The target is a CHAP domain-containing protein from Lacihabitans soyangensis.

Target sequence: MLSDSRVAVIEVAKKDVGLIEGKSNTGFTQKYAQRWNEAHPKGKLALNSAYCGLAVWYWYRGAGLDPNISFSPRALNWKTNCVKPVSFFGLTIKDIEGIPMASAVVYKNSWGNHVGLFEKAIMADIYTYEGNTSSARSVTKYPSRKEGVFYLKTSVNNKDLKPIYYCDCIKQSKAI

Starting nanobody, numbered sequentially along the chain: EVQLVESGGGLVQAGGSLRLSCVASGITISNDILAWYRQPPGNERDWVATIIDSSTFYADSVKGRFTVSRDNAKNTLYLQMNSLEPEDTATYYCWDFDQFIWGQGTLVTVSS

In silico complex, binder last:
């Protein structure tokens, strides 16, 4: 069940790769806030809210899982609401390659936090599905920079968008 | 009007088989993420199986016995249930994730 659930979450995310957002998080990417609001009728979000955490939640929901991230889909909540968060500090290459599929990866940059859905690692490069980000790190090359949902490669040593924690959210999820 | 309607439930002896159907109307389900859930009497709803494009996923308790499939021409989701056990007794629901809608359910009772 857990291994099937992990692949299912990834397969849901794959269906969204290449969704391009409109200005200020508009367009098809508004579905993430919309579905969150339907599931959380108190404390509704604007449809053009930042959606990186909402996307990961949405992909879990498509696999039939509630990842138990309470009251706010903010990126950092994927660490603070994690039962057993694991810091990237001091991880070896073997540790990084052993990160469970469908873990949430929380990043830090100069503006705050970002989150993505972990698929795999190859050496010090992690491969993730992420929303509310640019195509700059995308495995598939785009002729011009786009904003939206992509499959991305990020070095764990990236100083501008540093992976700081991961959470194996499958282990704390319940069926919806 | 958009609807999912399950059918094919009933009473079956342990070791038997049933095929459940979920017919969609008002929408085309060919590209949707679809799932089966079940609710045993007096218990919480459990996930059973999911189909995403051509990939299928199963709860451990049903893997090897149940098969989820989709017939796009008939706009229908199926659950083939083999080697049924009394623990499979439940109301079975189909769910369309893309539309965020549930069917009304079909009761399966497995007697020993």

All structures and effects on binding described here come from computational prediction, not from experiment.

## Round 1: I29L and F97W

The I29L/F97W variant shows a predicted loss in affinity. In the starting binder, I29 of CDR1 has no consistent target contact, while F97 of CDR3 rests against target Y58, R61 and G62. The variant cannot be placed reliably on the target, so contacts cannot explain the loss. The starting sequence remains the working design.

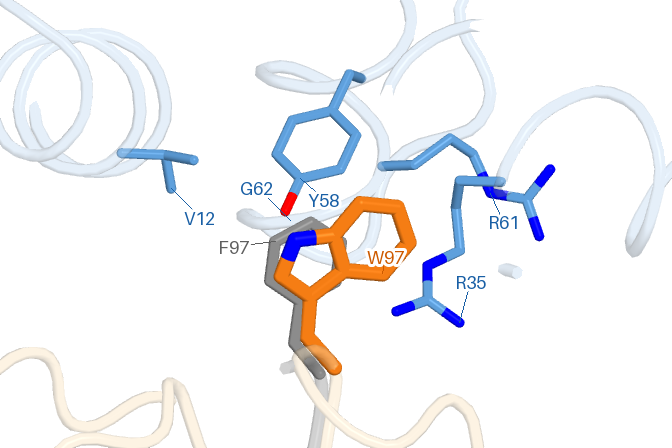
F97W near target V12, R35, Y58, R61 and G62, with the old side chain gray, the new one orange and target residues blue. These views use one predicted model apiece and draw its polar contacts as dashes; some don't hold up in repeat predictions, and the text doesn't count them.

## Round 2: T50V and F100Q

The T50V/F100Q variant is predicted to be a much stronger binder than the working design. In CDR2, T50 only grazes target G62, whereas V50 lightly touches A8, G62 and A63. In CDR3, Q100 lies against target R35, as F100 does.

Binder W47 gains packing against target S5 and G64 and a hydrogen bond to the A63 backbone, while binder Y37 loses contact with target I176. Exchanging threonine's hydroxyl for a methyl may suit the small, nonpolar residues nearby, although neither substitution is tested alone. Both are carried forward.

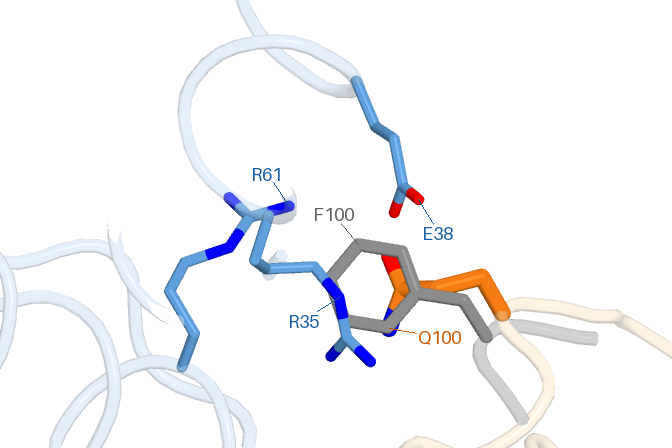
F100Q beside target R35, E38 and R61.

## Round 3: F97Q and Q100W

The F97Q/Q100W variant's modelled grip is far looser than before. Q97 still touches target Y58 and G62 and hydrogen-bonds to the Y58 backbone, but gives up phenylalanine's packing against R35 and R61 and its backbone hydrogen bond to R35. W100 spreads across target R35, E38, W57, Y58 and R61, while binder Y37 and R45 lose hydrogen bonds to the target backbone. Broader contact at 100 apparently cannot offset these losses, and the pair is dropped.

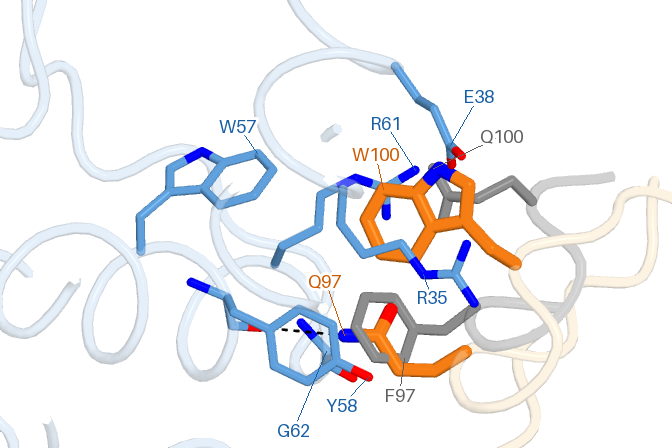
F97Q and Q100W among target R35, E38, W57, Y58, R61 and G62.

## Round 4: N31G and F97V

The N31G/F97V variant should bind far less tightly than the working design. Binder N31 only brushes target K15, whereas F97 covers target R35, Y58, R61 and G62. No dependable complex emerges, but valine may be too short to span that patch, and glycine may loosen CDR1. Neither is kept.

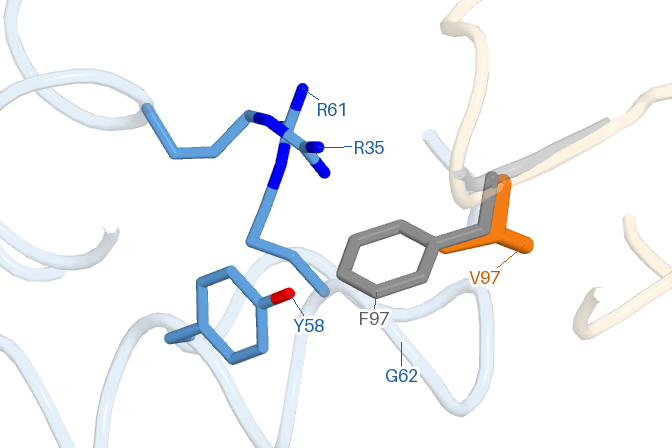
F97V overlaid on the earlier pose, with target R35, Y58, R61 and G62.

## Round 5: I33V and F57W

With I33V and F57W, predicted binding weakens sharply. Binder I33 meets target V12 and K15, and F57 lies along the target helix at D4, V7, A8 and E11. The new contacts are uncertain: valine may leave a gap, or tryptophan may crowd the helix. The working design stands.

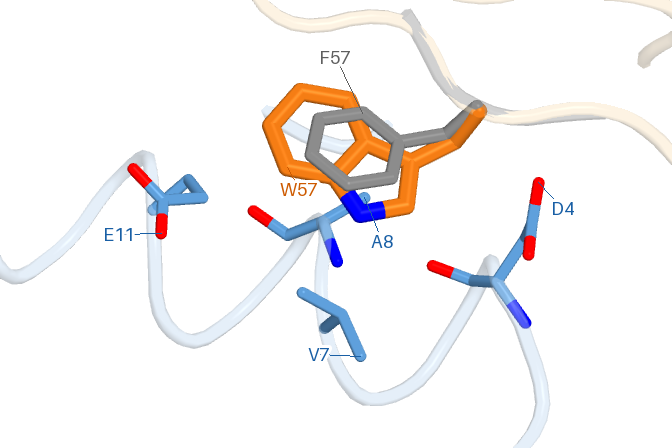
F57W overlaid on the earlier pose, with target D4, V7, A8 and E11.

## Round 6: Y58K and F97W

The Y58K/F97W pair is a predicted winner for binding. Binder K58 preserves the backbone hydrogen bond to target D4, and W97 retains all of phenylalanine's contacts with target R35, Y58, R61 and G62. Binder W47 adds packing against target L65, while binder K63 stops packing against D4.

The larger indole may cover the target's tyrosine and arginines more fully, and lysine may complement the acidic D4. Because F97W also appears in round 1, its effect may depend on context, or the partner substitutions may decide both results. Both substitutions enter the working design.

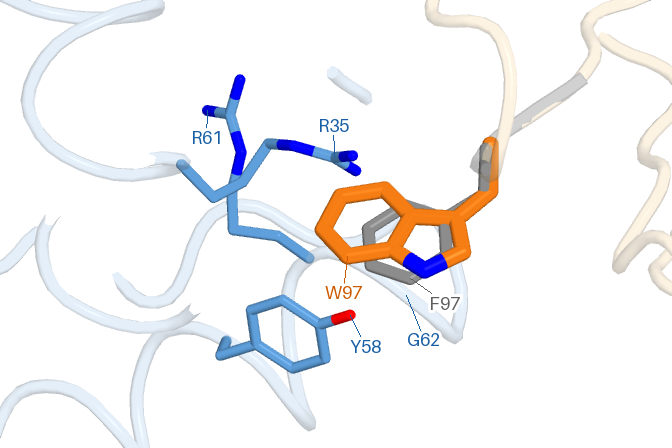
F97W against target R35, Y58, R61 and G62.

## Round 7: S55G, F57Y and D98S

The S55G/F57Y/D98S variant shows a computed gain in affinity. Position 55 still has no lasting target contact, Y57 covers the same four helix residues as F57, and S98 keeps the backbone hydrogen bond to target R35. Binder I33 shifts from target K15 to G62, and binder Q100 gains a hydrogen bond to target E38.

Removing a negative charge from CDR3 might ease its approach to E38, but the credit cannot be divided. All three substitutions are carried forward.

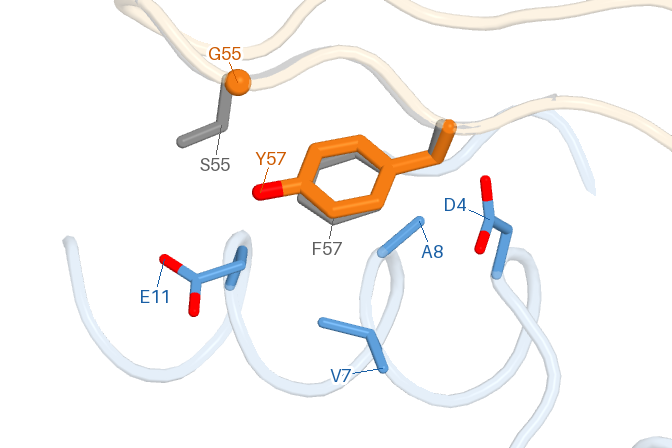
F57Y and S55G with target D4, V7, A8 and E11.

## Round 8: I33A and I52T

The I33A/I52T variant is modelled as a much weaker binder than the working design. I33 contacts target V12 and G62, and I52 contacts target A8 and E11. Shrinking both plausibly removes hydrophobic packing, though the variant's placement is too uncertain to show it. Both isoleucines stay.

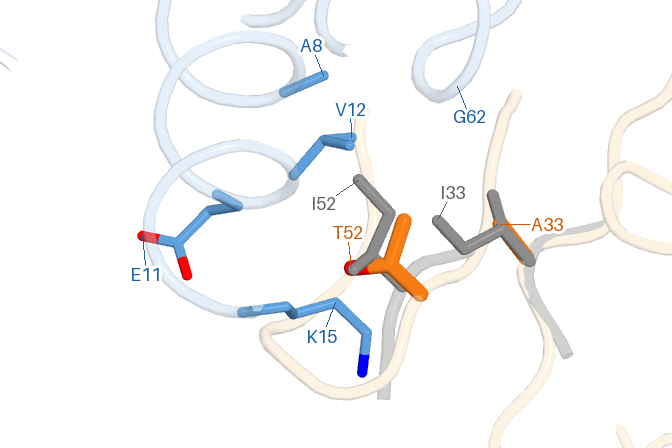
I52T and I33A overlaid on the earlier pose, with target A8, E11, V12, K15 and G62.

## Round 9: D53Q and W97L

The D53Q/W97L variant's predicted grip is much looser than before, and its binding geometry is unresolved. Neutral glutamine cannot reproduce the salt bridge from binder D53 to target K15, and leucine lacks the flat face that W97 presents to target R35, Y58, R61 and G62. Either could account for the loss, and both are discarded.

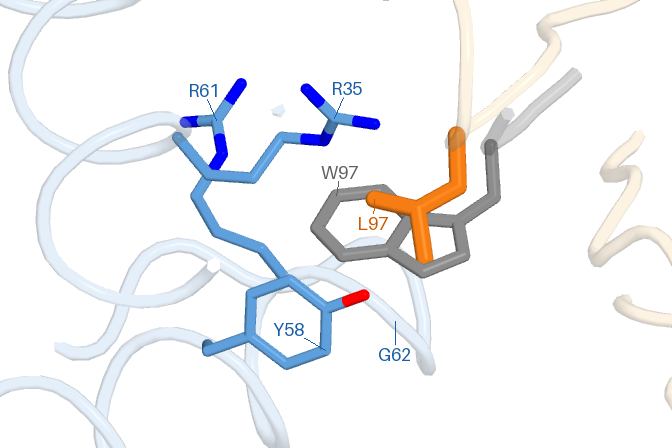
W97L with target R35, Y58, R61 and G62.

## Round 10: I52R and Y57I

The I52R/Y57I variant is expected to bind far less tightly and is set aside. Both original residues lie against target A8 and E11. Arginine could in principle pair with E11, but may be too bulky and polar beside A8, while isoleucine removes the ring at 57. Without a trustworthy complex, these remain inferences.

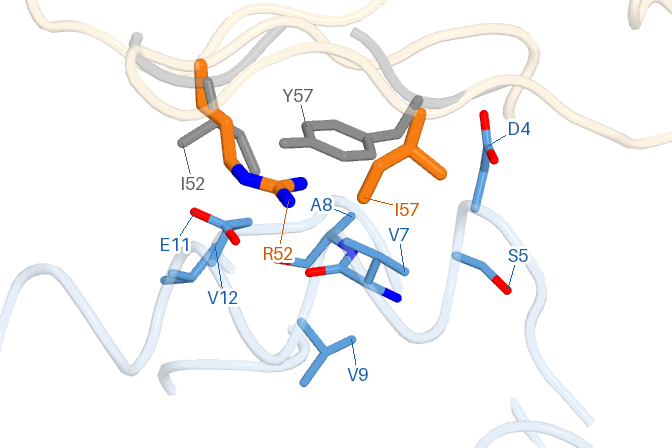
I52R and Y57I overlaid on the earlier pose, with target D4, S5, V7, A8, V9, E11 and V12.

## Round 11: Y57F, K58V and W95P

With Y57F, K58V and W95P, computed binding falls steeply, and no clear binding mode remains. Phenylalanine serves at 57 in earlier designs, and binder K58 bonds to target D4 through its backbone. Suspicion therefore falls on W95P, which removes a ring lying against target G64 and I176 and may distort the base of CDR3, though it is not tested alone. None is kept.

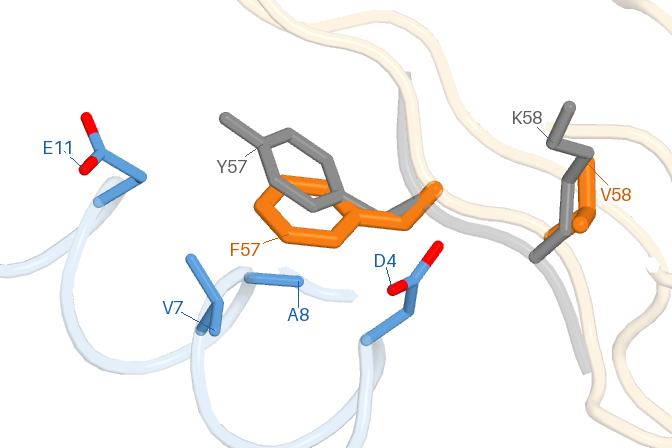
Y57F and K58V overlaid on the earlier pose, with target D4, V7, A8 and E11.

## Round 12: D53G, Y57A and K58E

The D53G/Y57A/K58E combination is a predicted loser by a wide margin. Its contacts cannot be assigned, but it removes both the charge that pairs with target K15 and the ring covering the helix, and it introduces an acid near target D4. Any of these could hurt, and the working design is unchanged.

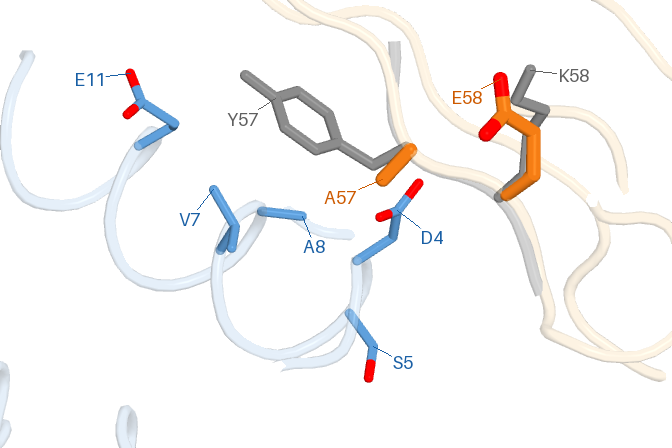
Y57A and K58E overlaid on the earlier pose, with target D4, S5, V7, A8 and E11.

## Round 13: Y57S, K58R and W97F

The Y57S/K58R/W97F variant shows a large predicted loss in affinity and yields no reliable complex. Arginine conserves the charge at binder position 58, and phenylalanine at 97 makes the same contacts as tryptophan in earlier designs. The likeliest cause, though unproven, is that serine cannot cover target D4, V7, A8 and E11. The variant is dropped.

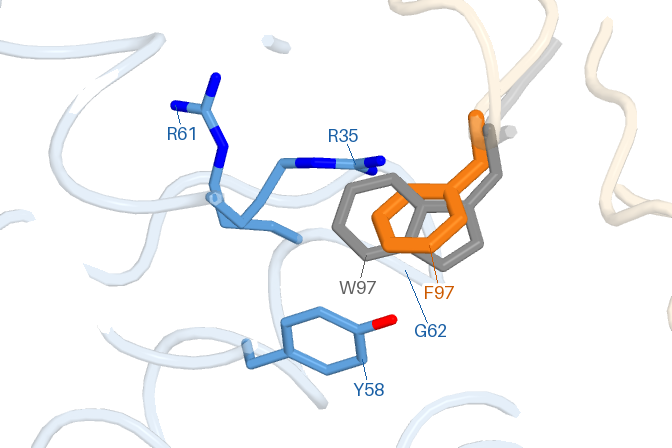
W97F overlaid on the earlier pose, with target R35, Y58, R61 and G62.

## Round 14: W97V and S98G

The W97V/S98G variant is predicted to be a far weaker binder and is not retained. Both original residues hydrogen-bond to target R35 through their backbones. The new arrangement is uncertain, but as in round 4, valine probably sacrifices the ring's packing, and glycine may make the loop more mobile.

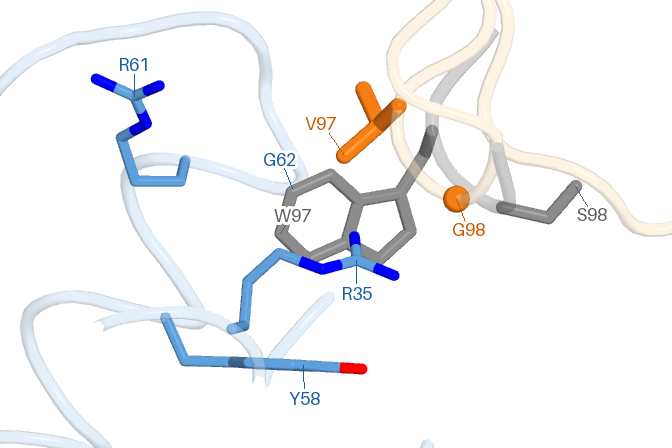
W97V and S98G overlaid on the earlier pose, with target R35, Y58, R61 and G62.

## Round 15: D53E, K58Y and Q100E

The D53E/K58Y/Q100E variant's modelled grip is about as tight as before. E53 loses the salt bridge and only skims target K15, while binder Y58 keeps the backbone bond to target D4. E100 exchanges the hydrogen bond to target E38 for salt bridges with R35 and R61. Binder S54 takes over contact with target E11 from I52 and Y57. Gains and losses may cancel, and the working design stays.

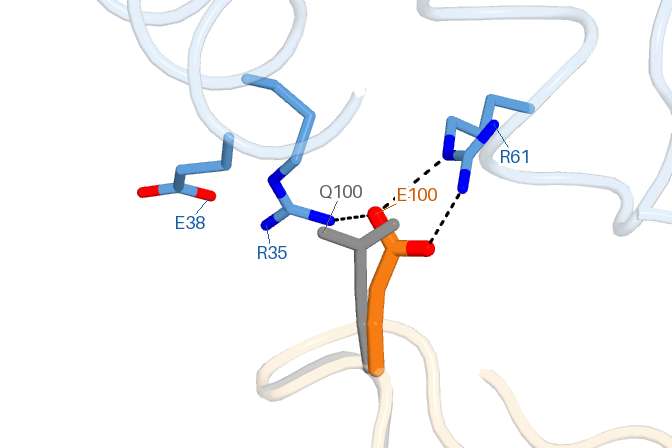
Q100E beside target R35, E38 and R61.

## Round 16: Y57K and K58L

The Y57K/K58L variant is expected to bind much less tightly, and its position on the target is ill-defined. Lysine at 57 might seem to suit target D4 and E11, but probably cannot replace a ring that also covers V7 and A8. K58L additionally removes a positive charge near D4. Neither is adopted.

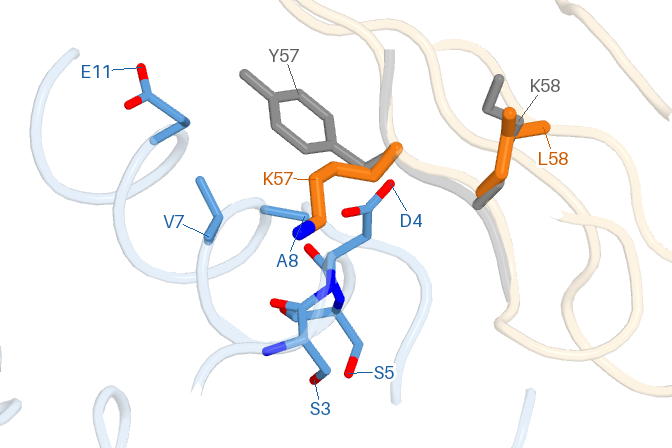
Y57K and K58L overlaid on the earlier pose, with target S3, D4, S5, V7, A8 and E11.

## What the target asks of a binder

The best design is that of round 7, which carries T50V, S55G, F57Y, Y58K, F97W, D98S and F100Q and is predicted to bind far better than the start.

Final sequence: EVQLVESGGGLVQAGGSLRLSCVASGITISNDILAWYRQPPGNERDWVAVIIDSGTYKADSVKGRFTVSRDNAKNTLYLQMNSLEPEDTATYYCWDWSQQIWGQGTLVTVSS

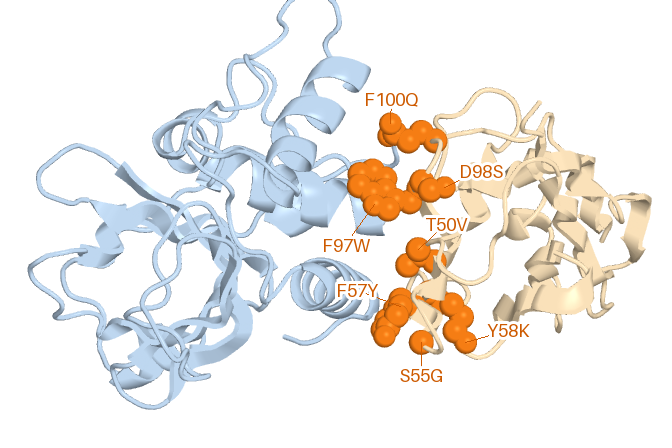
The final complex, with the target pale blue, the binder pale orange and side chains that differ from the start as orange spheres.

The predictions favor two aromatic anchors on the binder: tryptophan or phenylalanine at 97, against target R35, Y58, R61 and G62, and tyrosine or phenylalanine at 57, along target D4, V7, A8 and E11. Between them they favor hydrophobic I33, V50 and I52. Binder Y37, R45, W47, W95 and W102 extend the interface over the target loops around G64 and I176.

Among polar contacts, binder D53 pairs with target K15 and binder K63 with target D4. Binder positions 58 and 98 bond through their backbones, and position 100 accommodates glutamine or glutamate.

Because substitutions always come in groups, single-position preferences remain inferences. Within that limit, the predictions argue against nonaromatic residues at 57 or 97, smaller side chains at 33 or 52, arginine at 52 and proline at 95.